Swapping residues in a nanobody against a carrier domain

The target is a carrier domain-containing protein from Pseudomonadota.

Target sequence: MPLQNQLIEMLAQILQLNASSVIIMDGGTPLLGAIPEFDSMAVVTIITALEERFGFVVDDDEIDASVFETVGSLTVFVEAKLQEG

Starting nanobody, numbered sequentially along its chain: EVQLVESGGGLVQAGGSLRLFCAASGFTVSDYIMAWLRQAPGKRREWVALIFSLGLTLYADSVKDRFTISRDNAKNTVSLQMNSLKPEDTAIYFCARNRSGGRLLWGQGTQVTVSS

Predicted starting complex, target first:
Amino acid sequence: MPLQNQLIEMLAQILQLNASSVIIMDGGTPLLGAIPEFDSMAVVTIITALEERFGFVVDDDEIDASVFETVGSLTVFVEAKLQEG
Amino acid sequence: EVQLVESGGGLVQAGGSLRLFCAASGFTVSDYIMAWLRQAPGKRREWVALIFSLGLTLYADSVKDRFTISRDNAKNTVSLQMNSLKPEDTAIYFCARNRSGGRLLWGQGTQVTVSS
Repeated sequence: MPLQNQLIEMLAQILQLNASSVIIMDGGTPLLGAIPEFDSMAVVTIITALEERFGFVVDDDEIDASVFETVGSLTVFVEAKLQEG
Repeated sequence: EVQLVESGGGLVQAGGSLRLFCAASGFTVSDYIMAWLRQAPGKRREWVALIFSLGLTLYADSVKDRFTISRDNAKNTVSLQMNSLKPEDTAIYFCARNRSGGRLLWGQGTQVTVSS
């Protein structure tokens, strides 16, 4: 859960989410299509933040909607990127 | 066993200060989102302050600039410094941690009473 909780923190900061919604987030929490603030511009911002925080590069062909389906799917994607290094 | 134990509550005059402590066991506080919530008589439980694993803090508007959440990783504790206390701050204060299923793990709470 440590990586997942770090990603929740990044989402809360980038999307300016309310504390009441953030504190109950877990791996099953839906993202794209479920959180109004999570639009196509948010995706770009989040990917940039991931690259800066974790030091990996995300190619355009690595991203589709399934990556941002839930907090859990985003966590799995980031775990996989960290293992490439 | 995973536990949260709050302490530091009591009776204080309006304008005074109080520091609450939350001792955690069975997990590392810096791995989780840790929170203080409170419940006044006849009211629903409301969030007060959050501290995230990387150190971001959030506060309810009603306590911003008066309360400070902090974490001591060596002691595995979270604390809440409460300054400029008001009678409306009277409540049972709970320490909480996030957990799976969109739920929180709670302590037993500590009573704070602010007299005018």

Every structure and binding effect described here is a computed prediction, not a measurement.

1. Q: What do F52L, S100Q and L104F do to predicted binding, relative to the starting baseline? A: They weaken it, so the baseline stays. In CDR2, F52 rests against target E9, A12 and V22, and the smaller leucine loses A12. In CDR3, Q100 has no lasting contact, while F104 meets target I23 as leucine did. Framework W47 gains I23, but hydrogen bonds from binder N98 to target N5 and from binder G101 to target D26 disappear, which may explain the decline.

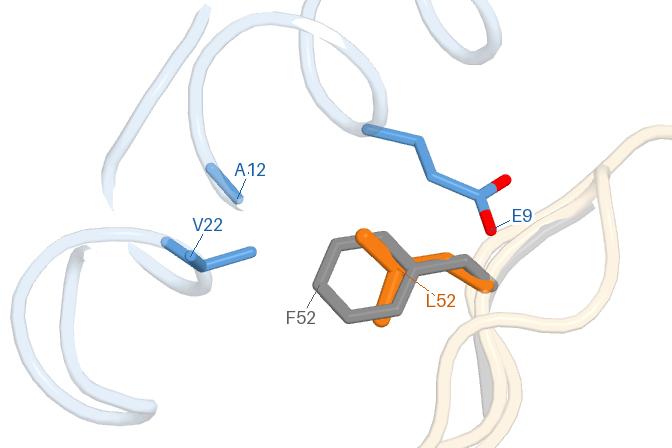
F52L beside target E9, A12 and V22, with the old side chain gray, the new one orange and target residues blue. Here and below, any dashes link polar atoms that lie close in one sampled model; the text counts only contacts that most of the models share.

2. Q: True or false: the L54R, L56S, N98L candidate is predicted to bind less tightly than the baseline. A: True, far less tightly, and the swaps are dropped. In the baseline, binder L54 lies against target Q6, E9 and R53, and binder L56 against E9 and Q13. The candidate has no reliable pose, so explanations are tentative: arginine may be repelled by target R53, serine covers less surface, and leucine cannot make N98's side-chain hydrogen bond.

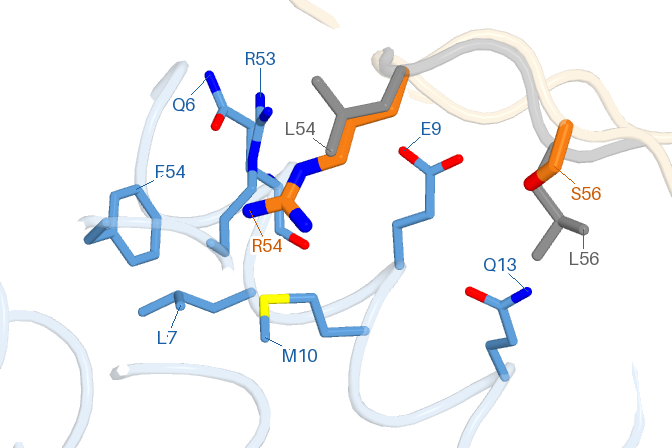
L54R and L56S laid onto the earlier pose, near target Q6, E9, Q13 and R53.

3. Q: Determine whether predicted binding rises after S53H, L54K and L58I. A: No, it falls sharply, and the baseline stands. Within CDR2, S53 only grazes target N5, Q6 and E9, while L58 contacts target A19. The new contacts are uncertain. Lysine again puts positive charge where leucine met target R53, though the bulkier histidine or the reshaped side chain at 58 could also be responsible.

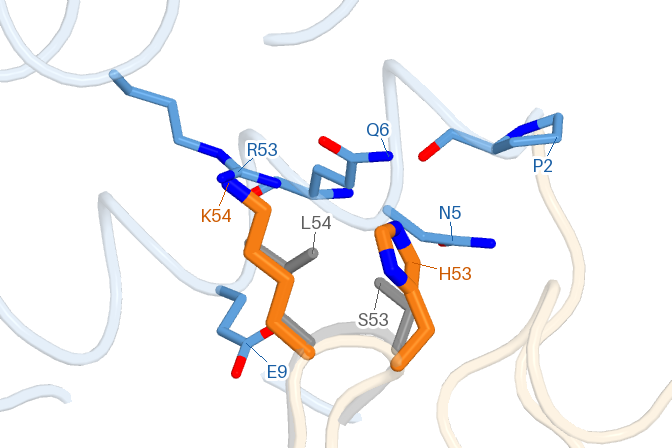
L54K and S53H laid onto the earlier pose, near target N5, Q6, E9 and R53.

4. Q: What do S53P and L56R do to predicted binding? A: They strengthen it, and this candidate becomes the baseline. Proline settles against target N5, which serine only brushed, and its ring may also steady CDR2. Binder R56 keeps leucine's contacts with target E9 and Q13, including the backbone hydrogen bond to E9, but shows no salt bridge. The swaps arrive together, so neither earns sole credit.

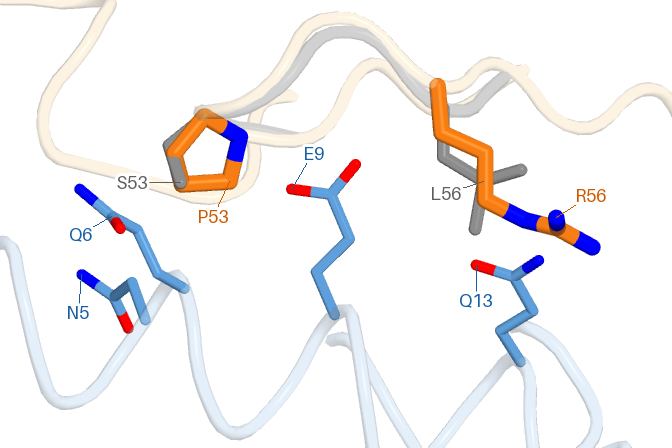
L56R and S53P with target N5, Q6, E9 and Q13.

5. Q: True or false: the L54G, N98V, G101L candidate is predicted to bind less tightly than the baseline. A: True, by a wide margin, so it is set aside. No dependable pose emerges. Glycine removes the side chain lying against target Q6, E9 and R53, and valine lacks the amide with which binder N98 bonds to target N5. Leucine at 101 may also disturb the CDR3 backbone that bonds to target D26.

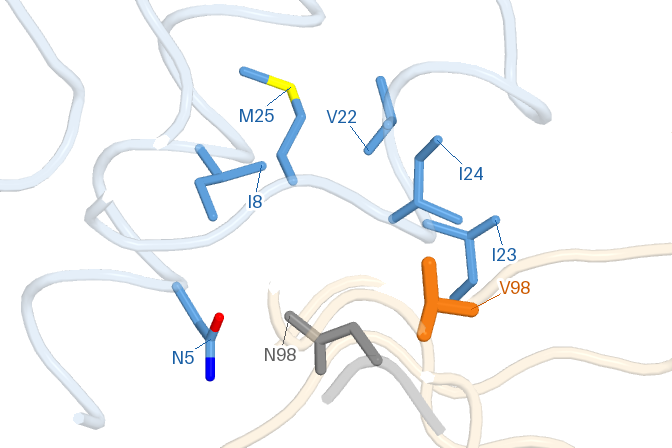
N98V laid onto the earlier pose, near target N5, I8, V22 and I23.

6. Q: Determine whether predicted binding rises after P53L and S100N. A: No, it falls, and the baseline is kept. Both new residues gain contacts: L53 adds target Q6 and a backbone hydrogen bond to E9, while N100 reaches target M1 and bonds to Q4. However, binder L54 loses target Q6 and R53, and binder R56 loses its backbone bond to E9. The gains seem to come at the cost of how CDR2 sits.

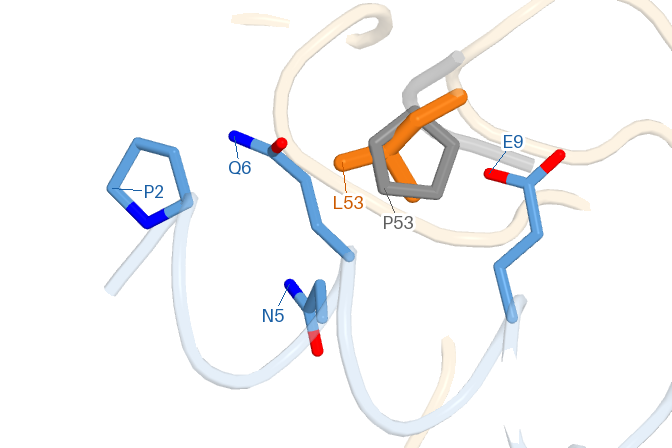
P53L with target P2, N5, Q6 and E9.

7. Q: What do G55K and R99K do to predicted binding? A: Nothing notable; it holds steady, and the baseline is unchanged. In CDR2, K55 skims target E9 much as glycine did. In CDR3, R99 only grazes target D26, whereas K99 lies against I24 and D26 and forms a backbone-to-backbone hydrogen bond with I23. The contacts do not explain why this closer fit brings no gain.

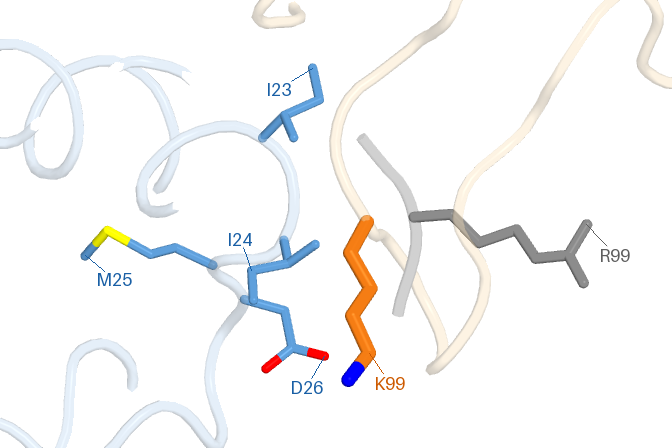
R99K with target I23, I24, M25 and D26.

8. Q: True or false: the A35L, P53F candidate is predicted to bind less tightly than the baseline. A: True, much less tightly, and neither swap is kept. In the baseline, CDR1's A35 lightly touches target I23, and binder P53 sits against target N5. Both replacements are considerably larger. Crowding is a plausible cause, but the modelled complex is too uncertain to locate a clash.

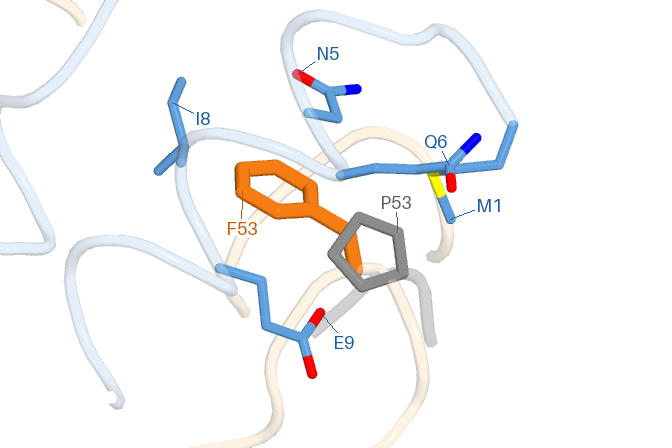
P53F with target M1, N5, Q6, I8 and E9.

9. Q: Determine whether predicted binding rises after D31Q and F52R. A: No, it drops steeply, so the baseline remains. CDR1's D31 contacts target P2 and bonds through its backbone to N5, a bond glutamine could in principle keep. Arginine at 52 brings charge to the nonpolar target residues A12 and V22, which may outweigh any attraction to E9. Without a trustworthy pose, this remains a guess.

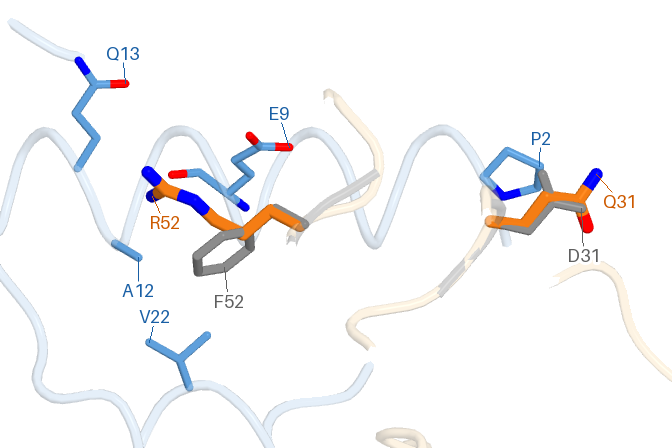
F52R and D31Q laid onto the earlier pose, near target P2, E9, A12 and V22.

10. Q: What do Y32V and L54I do to predicted binding? A: They weaken it greatly and are discarded. CDR1's Y32 makes only glancing contact with target N5, but its ring may support the loop. Isoleucine is as hydrophobic as L54, yet it branches closer to the backbone and may fit poorly against target Q6, E9 and R53. The candidate cannot be placed with confidence, so either swap could be the cause.

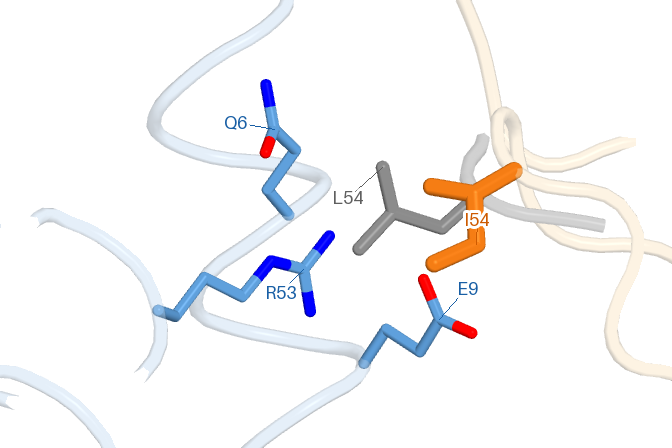
L54I with target Q6, E9 and R53.

11. Q: True or false: the N98W, S100I candidate is predicted to bind less tightly than the baseline. A: True, far less tightly, and the baseline carries on. Binder N98 bonds to target N5 and lies against I23, while S100 just brushes target D26. The new pose is unresolved. Like leucine and valine before it, tryptophan replaces a small amide with a more hydrophobic group, which may suit N5 poorly.

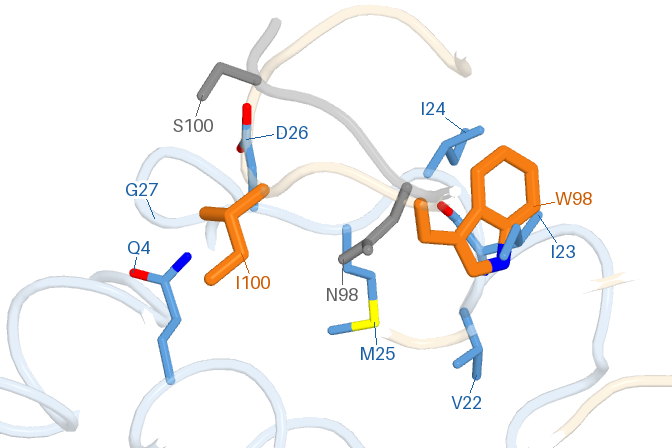
N98W and S100I laid onto the earlier pose, near target Q4, I23 and D26.

12. Q: Determine whether predicted binding rises after S100G and G102W. A: No, it falls a long way, and both swaps are left behind. In the baseline, these CDR3 residues only skim the target, S100 at D26 and G102 at I24 and D26. Those light contacts do not explain the loss, and the new pose is unreliable. Tryptophan may disrupt a turn that depends on glycine's flexibility.

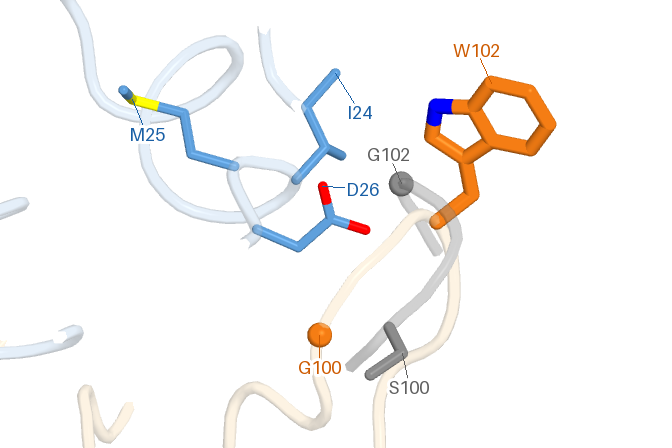
G102W and S100G with target I24, M25 and D26.

13. Q: What do P53G and R97S do to predicted binding? A: They weaken it severely, so the baseline holds. Glycine gives up the proline ring that meets target N5 and probably loosens CDR2. Binder R97 has no persistent target contact, so any effect of replacing it is likely indirect, perhaps through the shape of CDR3. No convincing pose is available to tell these apart.

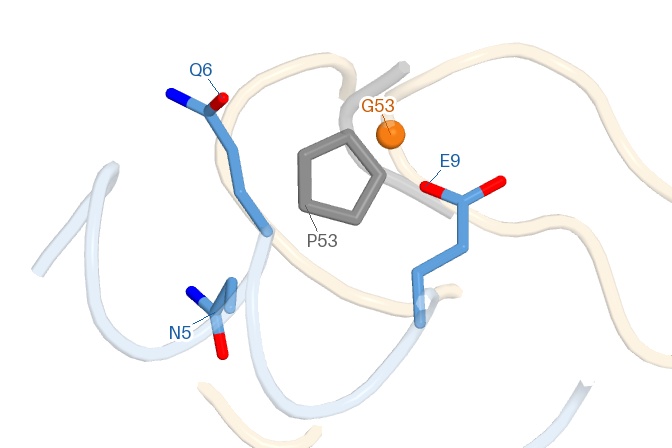
P53G with target N5, Q6 and E9.

14. Q: True or false: the Y32F, R56L candidate is predicted to bind less tightly than the baseline. A: False; it binds more tightly in the prediction and becomes the baseline. F32 lacks tyrosine's hydroxyl and grazes target M1 as well as N5. The restored L56 keeps the contacts with target E9 and Q13 and the backbone bond to E9, so that site appears not to need a positive charge. Such small contact changes do not account for the gain.

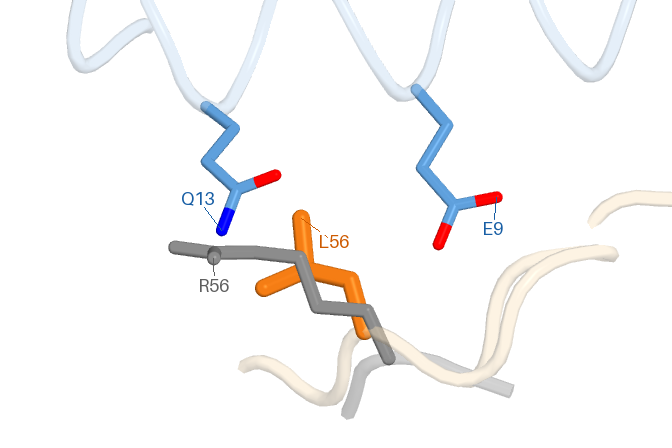
R56L with target E9 and Q13.

15. Q: Determine whether predicted binding rises after F52L, S100Q and L104F on this baseline. A: Yes, it rises greatly, making this the new baseline. L52 keeps only target E9, but binder L50 and L58 now reach target V22. Q100 has no lasting contact, and F104 stays on target I23. Binder G101 loses its bond to target D26, while R99 gains one to the backbone of target I24. The same swaps weakened predicted binding in candidate 1. With P53 and F32 now present, N98's bond to target N5 survives, suggesting that their effect depends on the surrounding loops.

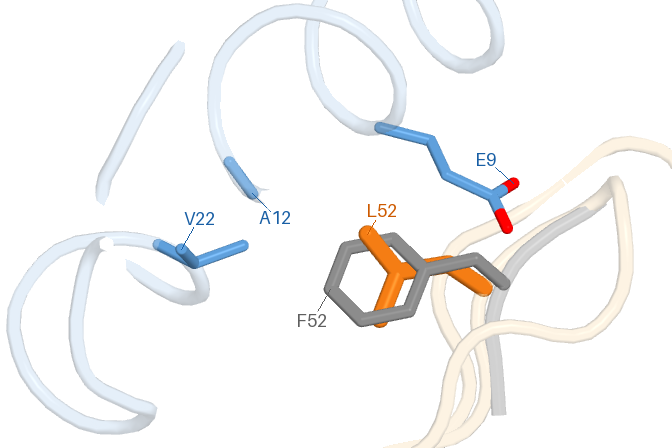
F52L with target E9, A12 and V22.

16. Q: What do D31E and L54V do to predicted binding? A: They weaken it drastically and are not kept. Glutamate preserves D31's charge but lengthens the side chain beside target P2. Valine is shorter than L54 and, like isoleucine, branches near the backbone, so it may fail to span target Q6, E9 and R53. The pose is too doubtful to confirm either idea.

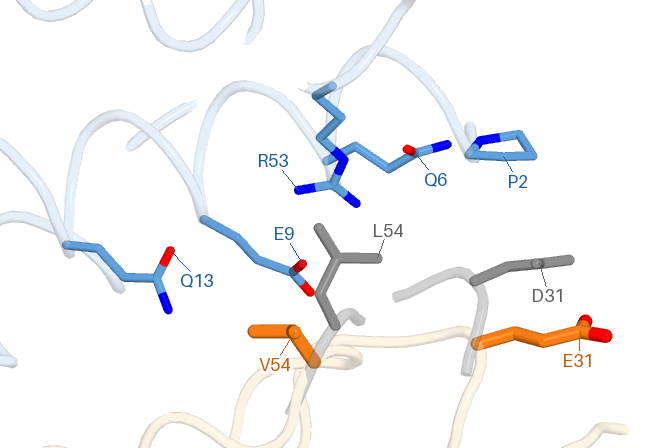
L54V and D31E with target P2, Q6, E9, Q13 and R53.

17. Q: True or false: the L50F, G55N candidate is predicted to bind less tightly than the baseline. A: True, much less tightly, and the baseline stays. In CDR2, L50 covers target A19, V22 and I23, but F50 retains only I23. N55 keeps the backbone bond to target E9. Binder W47 gains target A19 and G101 regains D26, yet I33 loses target I8, and R99 loses both its bond to I24 and its salt bridge with D26. The larger ring may shift the whole interface.

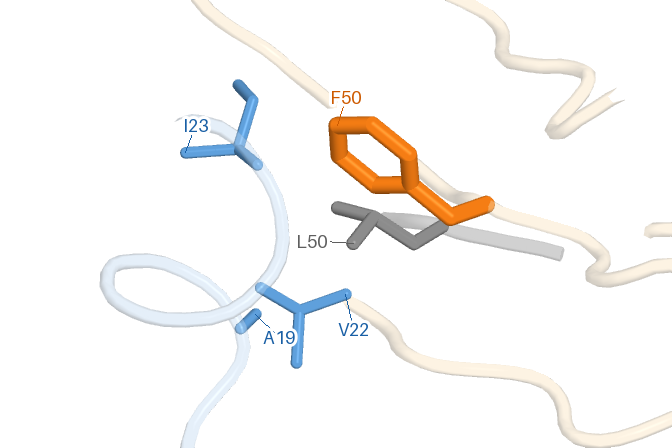
L50F with target A19, V22 and I23.

The best design overall is candidate 15, carrying Y32F, F52L, S53P, S100Q and L104F. It is predicted to bind far better than the start, with a confidently modelled interface.

Final sequence: EVQLVESGGGLVQAGGSLRLFCAASGFTVSDFIMAWLRQAPGKRREWVALILPLGLTLYADSVKDRFTISRDNAKNTVSLQMNSLKPEDTAIYFCARNRQGGRFLWGQGTQVTVSS

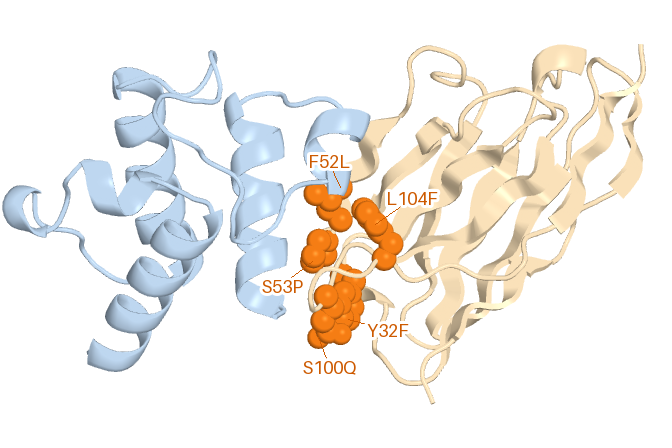
The whole final complex, with the target pale blue, the binder pale orange and side chains that differ from the start as orange spheres.

What does this target want from a binder? The predictions favor hydrophobic cover for its I8, A19, V22 and I23, supplied by binder I33, W47, L50, L58 and F104. Around target E9, they favor leucine at binder 52 in this background, proline at 53, leucine at 54, and backbone hydrogen bonds from 54, 55 and 56. Position 56 accepts leucine or arginine. Polar anchors complete the fit: binder D31's backbone and N98's amide bond to target N5, while binder R99 holds target I24 and D26.

The predictions argue against replacing binder L54 or N98, placing bulk at 35, 50, 53 or 102, and putting arginine at 52. These cautions come from grouped swaps, so no individual effect is established. Extra contacts alone do not ensure better predicted binding, and a set of swaps that loses on one baseline can win on another.